A valine near the end of a helix lay at the center of the site on the target, PTS sugar transporter subunit IIA from Limosilactobacillus fermentum. The starting nanobody packed against this residue and hydrogen-bonded to its backbone. All structures and outcomes here were predicted rather than measured, and real binding may differ.

Target sequence: MSLNVVLKKFTQISSYDEWIDKIFSVVKTGLPKNDIIRNINYRDSLGSSRIDKNLILPHIVNGELQESYVVISQINKAVRYIDCKPVSNAIVVVSKPNDPSVGSFIDRLVDDEFIQRICNGKLNNQKLRELLKGKR

Starting nanobody, numbered sequentially along the chain: QVQLVESGGGLVQAGGTLKLSCAASGSGFRIYSRAWYRQAPGKQRELVASIGLSGGTYYADSVKGRFTISKDNAENTLYLRMNSLKPEDTAVYYCKALILVPGFFHLYWGQGTQVTVSS

A model of the two together, with the target as the first chain:
């Protein structure tokens, strides 16, 4: 059982739809990109995935995945999310059903410092590795 | 809508023991991780302890060995047993939960319960 946590930063993203499309153009999960986007769009139709002032958490579960993915993504200029509020940080979870490693990652979101370190504008691959090696 | 309600706070002498409870009310949700935070007057809110879905725990250094976080999934209740209390433990204690409602994770806060430790 394995979890892939990746950081993807983009510039020149002008909409939420473009942001999600760009993420799954560069992150290959083993599922067709359009299937992932369709799942995210369905989840978004049920309501906002905003979990903090400048952070959304789109979360999908798919039984055909070989591995689970957590994509931490940031854009340099906020876009309007489906709740009509700006956002520039996303954690997109593409998970196998009942994956304990995803649960362990998600559990850390109760810690305000964890969220702050993700969203403070200073995250890079080295800091992400340090953050993931931390407590719990 | 989910509500978190803390109880069990009060006045206690240094060296004493208290047990805080946080009950989650409502339906149609699944609780992932939960935490106790505290805020002393004039200070920033700080994480005291957390417990994850699988039961993994974290404790701040200032309380490690003295406080125990636990949960009762059947009652949707989070506990904090506080032993060997010190005046510096005086604070409002808040329950925080990461909760899955249909399709979404949300963070919920309780309204707090006062703990006062006198010498």
């Amino acid at each position: 059982m394995s979890l892939n946590v990746v950081l993807k930063k983009f510039t020149q993203i002008s909409s939420y739809d473009e942001w999600i499309d760009k993420i799954f153009s560069v992150v290959k999960t083993g599922l067709p990109k359009n299937d992932i986007i369709r799942n995210i769009n369905y989840r978004d139709s049920l309501g906002s995935s905003r979990i903090d002032k400048n952070l959304i958490l789109p979360h999908i579960v798919n039984g055909e995945l070989q591995e689970s993915y957590v994509v931490i993504s940031q854009i340099n200029k906020a876009v309007r999310y489906i709740d009509c509020k700006p956002v520039s940080n996303a954690i997109v979870v593409v998970s196998k059903p009942n994956d304990p490693s995803v649960g362990s990652f998600i559990d850390r979101l109760v810690d305000d410092e964890f969220i702050q370190r993700i969203c403070n504008g200073k995250l890079n691959n080295q800091k992400l590795r340090e953050l993931l090696k931390g407590k719990r | 809508q989910v509500q978190l309600v803390e109880s069990g706070g009060g006045l206690v002498q240094a060296g004493g023991t208290l047990k805080l409870s946080c009950a989650a009310s409502g339906s149609g949700f699944r609780i992932y991780s939960r935490a106790w935070y505290r805020q002393a007057p004039g200070k920033q809110r700080e994480l005291v302890a957390s417990i994850g879905l699988s039961g993994g725990t974290y404790y701040a250094d200032s309380v490690k060995g003295r406080f125990t976080i636990s949960k009762d999934n059947a009652e949707n209740t989070l506990y904090l047993r506080m032993n060997s209390l010190k005046p510096e433990d005086t604070a409002v204690y808040y329950c925080k939960a990461l909760i899955l409602v249909p399709g979404f994770f949300h963070l919920y806060w309780g309204q707090g319960t006062q703990v006062t430790v006198s010498s």

## Variant 1: F105M

Binder Phe105, in CDR3, rested against target Leu57, His59 and Ile106. With methionine there, predicted binding was far weaker. Met105 reached the same residues, but binder Phe104 lost target Arg43. A flat, rigid ring probably fills this patch better than a flexible chain.

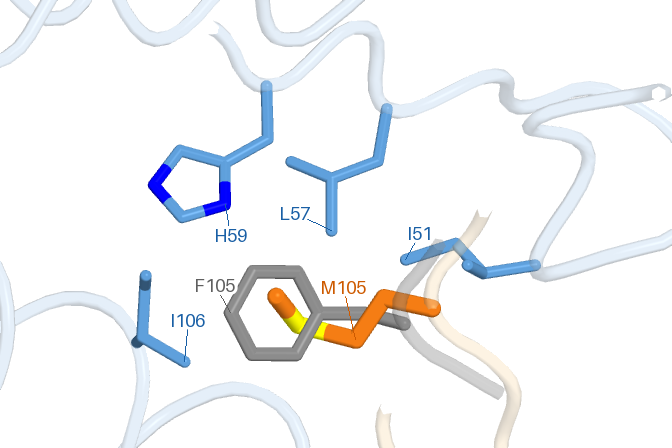
F105M, with the old side chain gray, the new one orange, and target Ile51, Leu57, His59 and Ile106 blue. Dashes in these pictures mark polar contacts in a single prediction; the description keeps to bonds found in a majority of the models.

## Variant 2: H106Y

The binder's CDR3 His106 only grazed target Ser48 and Arg50. The calculation strongly disfavored tyrosine. It found no lasting contact, and binder Phe104 lost target Ser48, suggesting that the larger ring disturbed the loop.

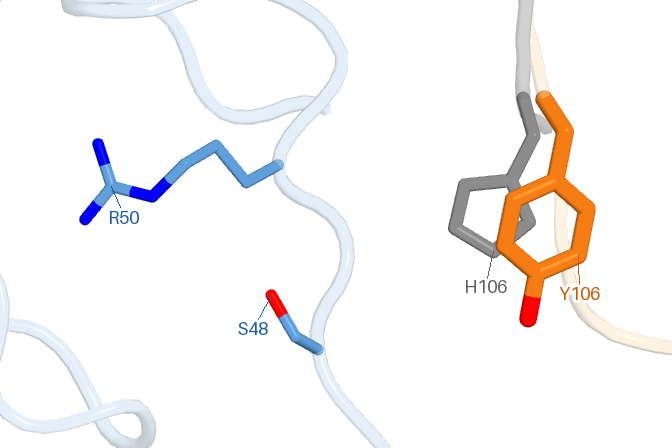
H106Y beside target Ser48 and Arg50.

## Variant 3: Y58E+L98M

Tyr58 in CDR2 leaned on target Arg136, and Leu98 in CDR3 on target Ile106. The double swap ranked far worse. Glu58 formed a salt bridge with target Lys135 and Met98 added target Leu109, while binder Phe104 lost target Ser48. Either the missing ring or the longer methionine could have been responsible.

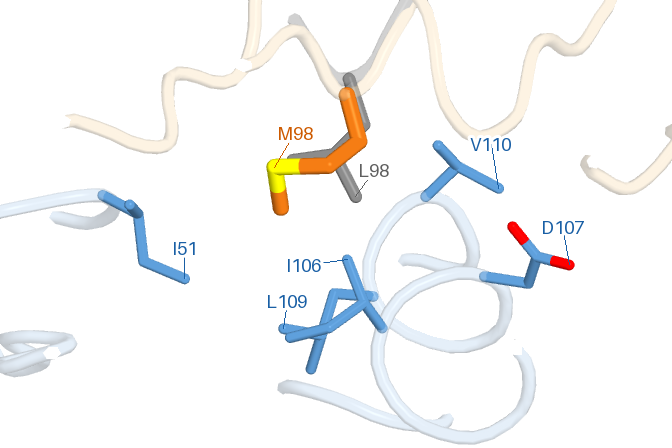
L98M among target Ile51, Ile106, Leu109 and Val110.

## Variant 4: R34L+F104M

Arg34 in CDR1 brushed target Val110, while Phe104 in CDR3 covered target Arg43 and Leu46 through Ser49. Predicted binding was essentially unchanged, and the parent sequence stayed. Leu34 remained peripheral, and Met104 kept only target Leu46 and Gly47. The ring's wider reach may be dispensable, unless the swaps offset each other.

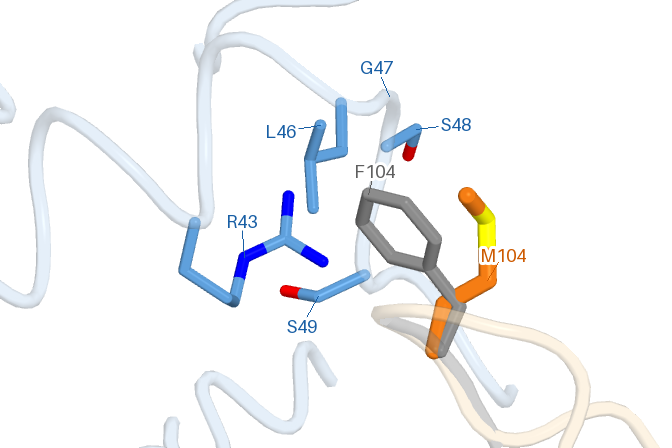
F104M against target Arg43 and Leu46 through Ser49.

## Variant 5: Y32F+G103L

CDR1's Tyr32 lay against target Ile106, and the backbone of CDR3's Gly103 hydrogen-bonded to target Arg43. This pair underperformed in silico. Both interactions survived, and Leu103 added packing with target Arg43 and Leu46, so the contacts do not explain the decline.

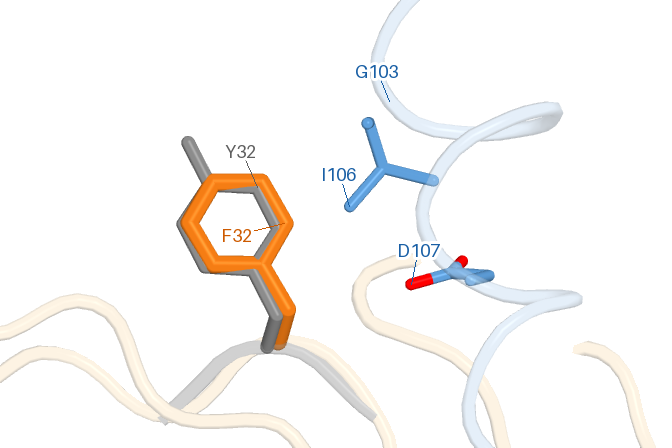
Y32F near target Gly103, Ile106 and Asp107.

## Variant 6: S50D+L98K

Ser50 in CDR2 scarcely reached target Val110, and binder Leu98 touched target Ile106. The swaps were predicted to destabilize the complex greatly. No reliable binding arrangement emerged. Burying either charge against nonpolar side chains would plausibly be costly.

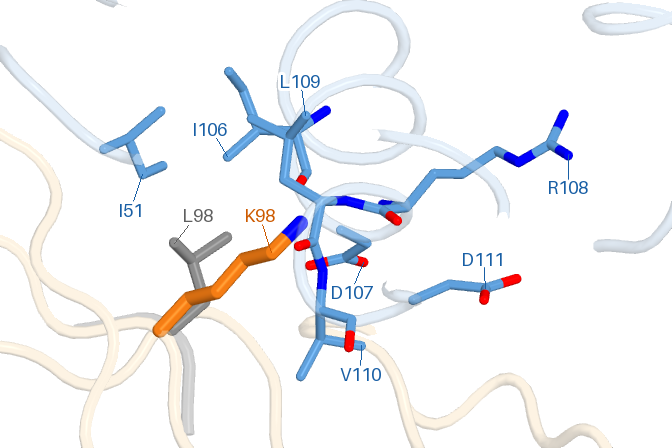
L98K laid onto the parent sequence's pose, near target Ile51, Ile106, Leu109 and Val110.

## Variant 7: G52A+F105Y

Gly52 in CDR2 skimmed target Asp107, while binder Phe105 met target Leu57, His59 and Ile106. The variant ranked far below the parent sequence. Ala52 pressed against Asp107, and Tyr105 kept the ring's contacts while hydrogen-bonding to His59. The added methyl, hydroxyl or both may have crowded a close fit.

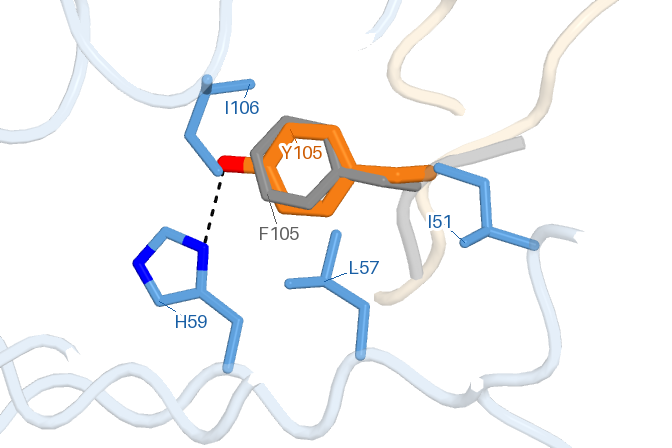
F105Y with target Ile51, Leu57, His59 and Ile106.

## Variant 8: G56D+K96N

Gly56 in CDR2 had no stable partner, whereas Lys96 in CDR3 hydrogen-bonded to the target's Val110 backbone and paired with its Asp112. Predicted binding became much weaker. The nanobody shifted pose, with Asp56 forming a salt bridge to target Lys85 and Asn96 just reaching target Leu46. Losing the lysine anchor is a plausible cause, though neither swap was isolated.

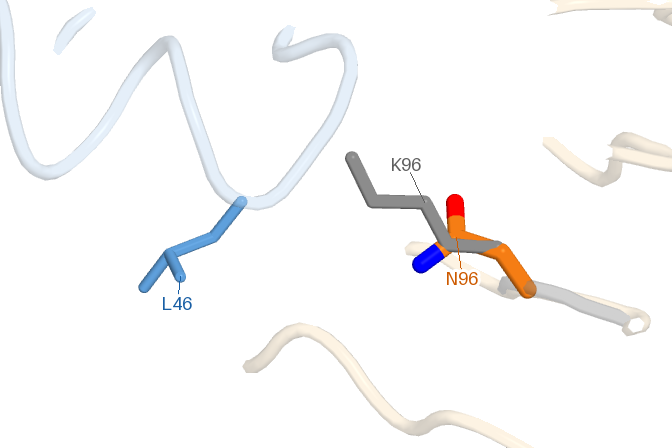
K96N near target Leu46, with the old binder laid onto the new pose.

## Variant 9: R34V+G52A

Binder Arg34 and Gly52 made glancing contact with target Val110 and Asp107, respectively. These swaps were heavily disfavored by the calculation. Val34 stayed marginal, and Ala52 again pressed on Asp107. Two poor variants sharing G52A suggested, without proving, that this spot has little room.

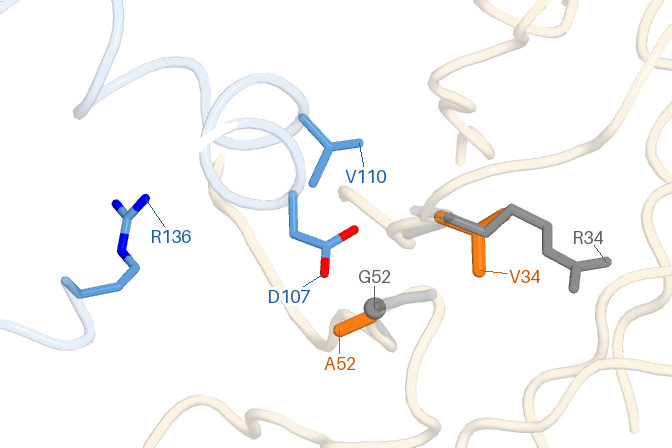
R34V+G52A with target Asp107, Val110 and Arg136.

## Variant 10: G56L+L98F

Binder Gly56 lacked a steady contact, and binder Leu98 sat on target Ile106. In silico, the combination underperformed badly. Leu56 found no partner, while Phe98 spread across target Ile51, Leu57, Ile106 and Leu109. Binder Phe104 lost target Arg43 and Ser48, perhaps because the added bulk displaced CDR3.

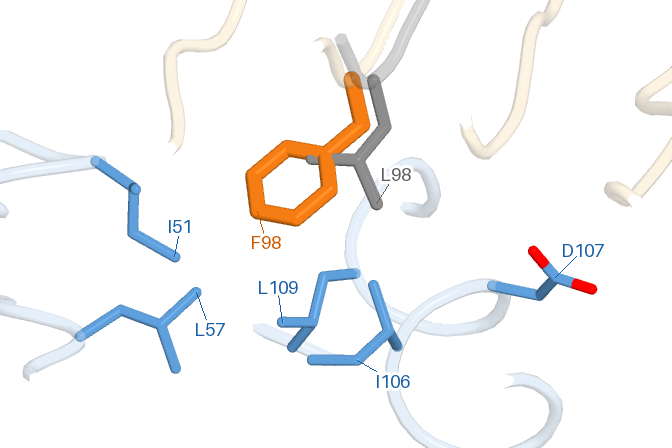
L98F among target Ile51, Leu57, Ile106 and Leu109.

## Variant 11: G56S+L98Y

The same binder positions changed again, the unengaged Gly56 and Leu98 on target Ile106. The result ranked far worse. The nanobody could not be placed with confidence. A large, polar-tipped ring may fit poorly at 98, although binder position 56 might also need glycine's flexibility.

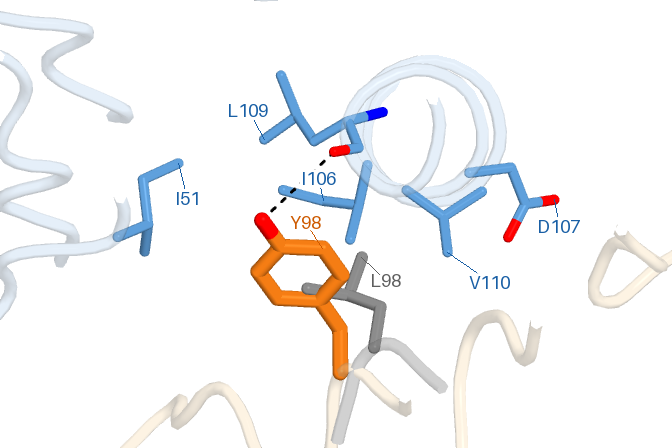
L98Y with target Ile51, Ile106, Leu109 and Val110.

## Variant 12: S33G

Ser33 in CDR1 touched target Asp107 and Val110 and hydrogen-bonded to the aspartate's backbone. The calculation favored glycine, and S33G entered the parent sequence. Gly33 bonded to Asp107 through its own backbone, while binder Tyr32 gained target Gly103 and binder Leu98 gained target Leu109. Removing the side chain probably let the loop settle closer to the helix.

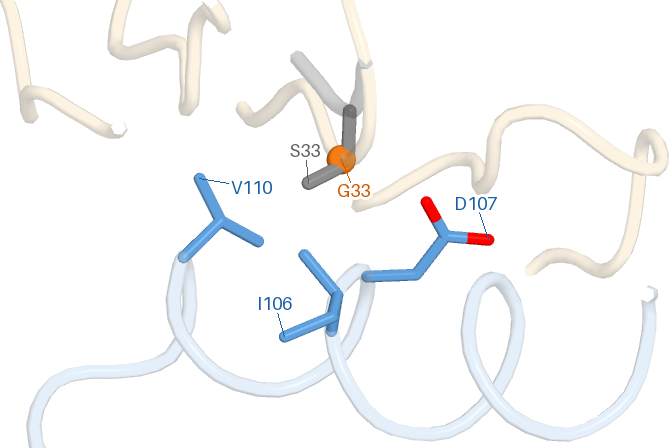
S33G facing target Ile106, Asp107 and Val110.

## Variant 13: Y32M

Binder Tyr32 now spanned target Gly103 and Ile106. Methionine made predicted binding far weaker. It held only Ile106, and binder Leu47 and Phe104 lost target Arg136 and Ser48, respectively. A broad ring seems better suited to the flat helix surface that the target's glycine leaves open.

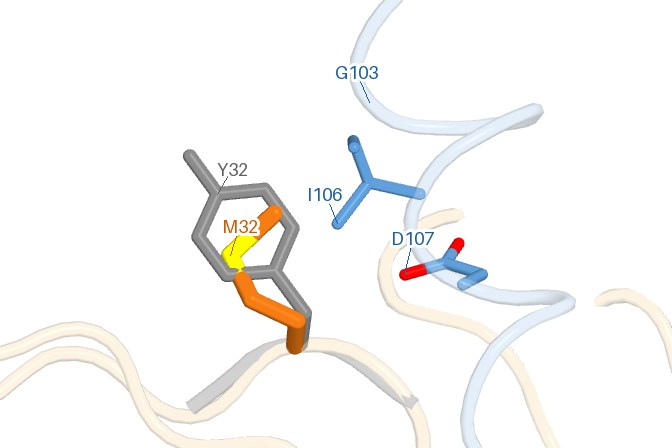
Y32M beside target Gly103, Ile106 and Asp107.

## Variant 14: R34Q+L53T

Binder Arg34 lay at the fringe of target Val110, and Leu53 in CDR2 held target Asp107 by a backbone hydrogen bond. The pair outperformed the parent sequence in silico, and both swaps were carried forward. Thr53 kept that bond and added packing and a side-chain hydrogen bond to Asp107, while Gln34 stayed peripheral. Threonine's hydroxyl suits a carboxylate and is the likelier contributor, but it was not tested alone.

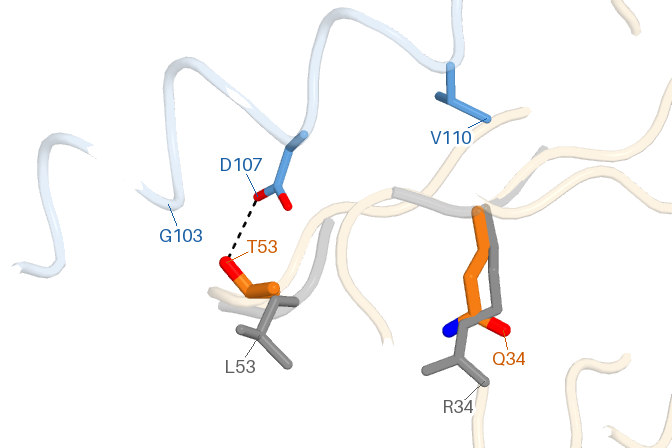
R34Q+L53T with target Gly103, Asp107 and Val110.

## Variant 15: K96R

Binder Lys96 engaged target Val110 by packing and a hydrogen bond, and target Asp112 by a salt bridge. Arginine ranked about level and was not kept. It reproduced these interactions, suggesting that either long, positive side chain can serve.

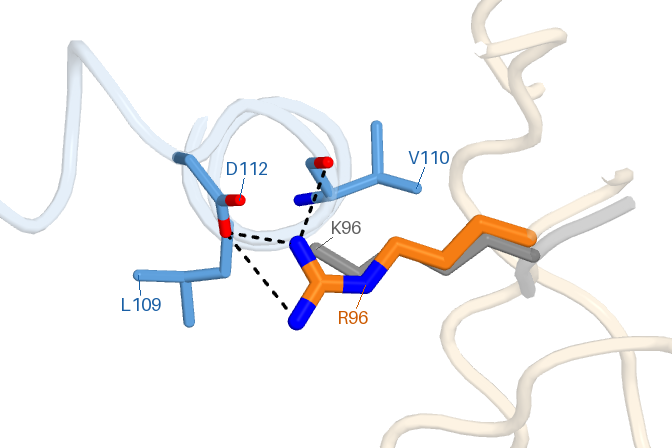
K96R near target Leu109, Val110 and Asp112.

## Variant 16: L98F

Binder Leu98, touching target Ile106 and Leu109, was swapped alone this time. Phenylalanine was predicted to destabilize the complex. The ring additionally reached target Ile51 and Leu57, but binder Leu107 lost its hold on Ile51. Extra bulk apparently competed with neighboring CDR3 residues for space.

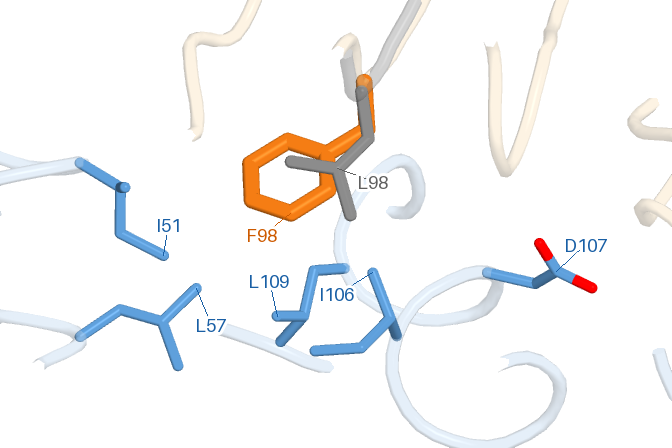
L98F against target Ile51, Leu57, Ile106 and Leu109.

## Variant 17: L98A+P102G

In CDR3, Leu98 contacted target Ile106 and Leu109, while Pro102 had no persistent partner. Predicted binding was stronger, and this variant became the parent sequence. Ala98 only brushed target Ile106 and Val110, Gly102 remained unengaged, and binder Leu107 moved from target Ile51 to Leu109. Less crowding, a more flexible loop or both may have helped CDR3 settle.

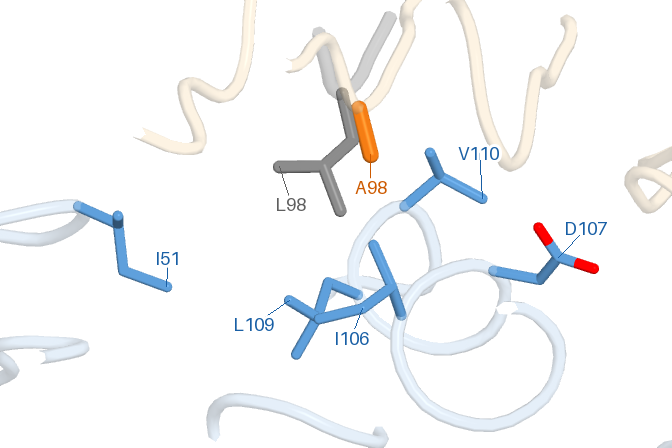
L98A among target Ile51, Ile106, Leu109 and Val110.

## What the predictions favor

The best design carried S33G+R34Q+L53T+L98A+P102G. It ranked far better than the start, with a confidently predicted interface.

Final sequence: QVQLVESGGGLVQAGGTLKLSCAASGSGFRIYGQAWYRQAPGKQRELVASIGTSGGTYYADSVKGRFTISKDNAENTLYLRMNSLKPEDTAVYYCKAAILVGGFFHLYWGQGTQVTVSS

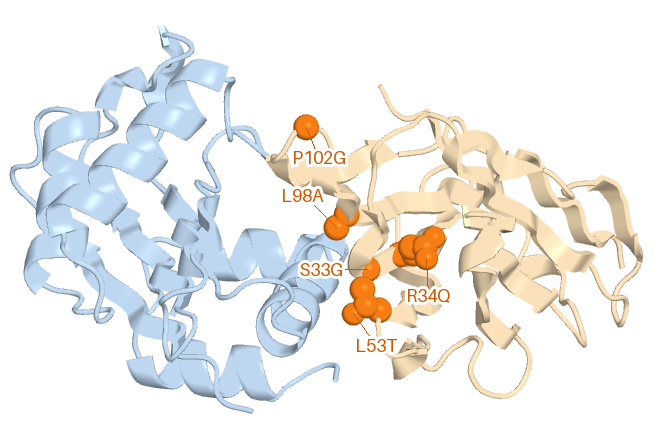
The final complex, with the target pale blue, the binder pale orange and the changed side chains as orange spheres.

The predictions favor a binder that fits closely along the target helix from Gly103 to Asp112. Target Asp107 takes hydrogen bonds from binder Gly33 and Thr53. Target Val110 packs against binder Ala35 and offers its backbone to binder Tyr37 and Lys96. Target Asp112 pairs with positive side chains, from binder Arg45 and a lysine or arginine at 96. Binder Arg30 adds a hydrogen bond to target Asn98.

For nonpolar packing, the calculation prefers binder Tyr32 and Phe105 around target Ile106, with methionine a poor substitute for either. Binder position 104, over target Leu46 and Gly47, appears more tolerant.

The predicted preference at binder positions 33, 52 and 98 is for small residues, though the evidence at 52 and for Ala98 comes from paired swaps. Bulk or charge at 98, replacement of Gly56 and loss of the positive charge at 96 appeared only in disfavored variants and are best avoided. Added contacts alone were a poor guide to stronger predicted binding.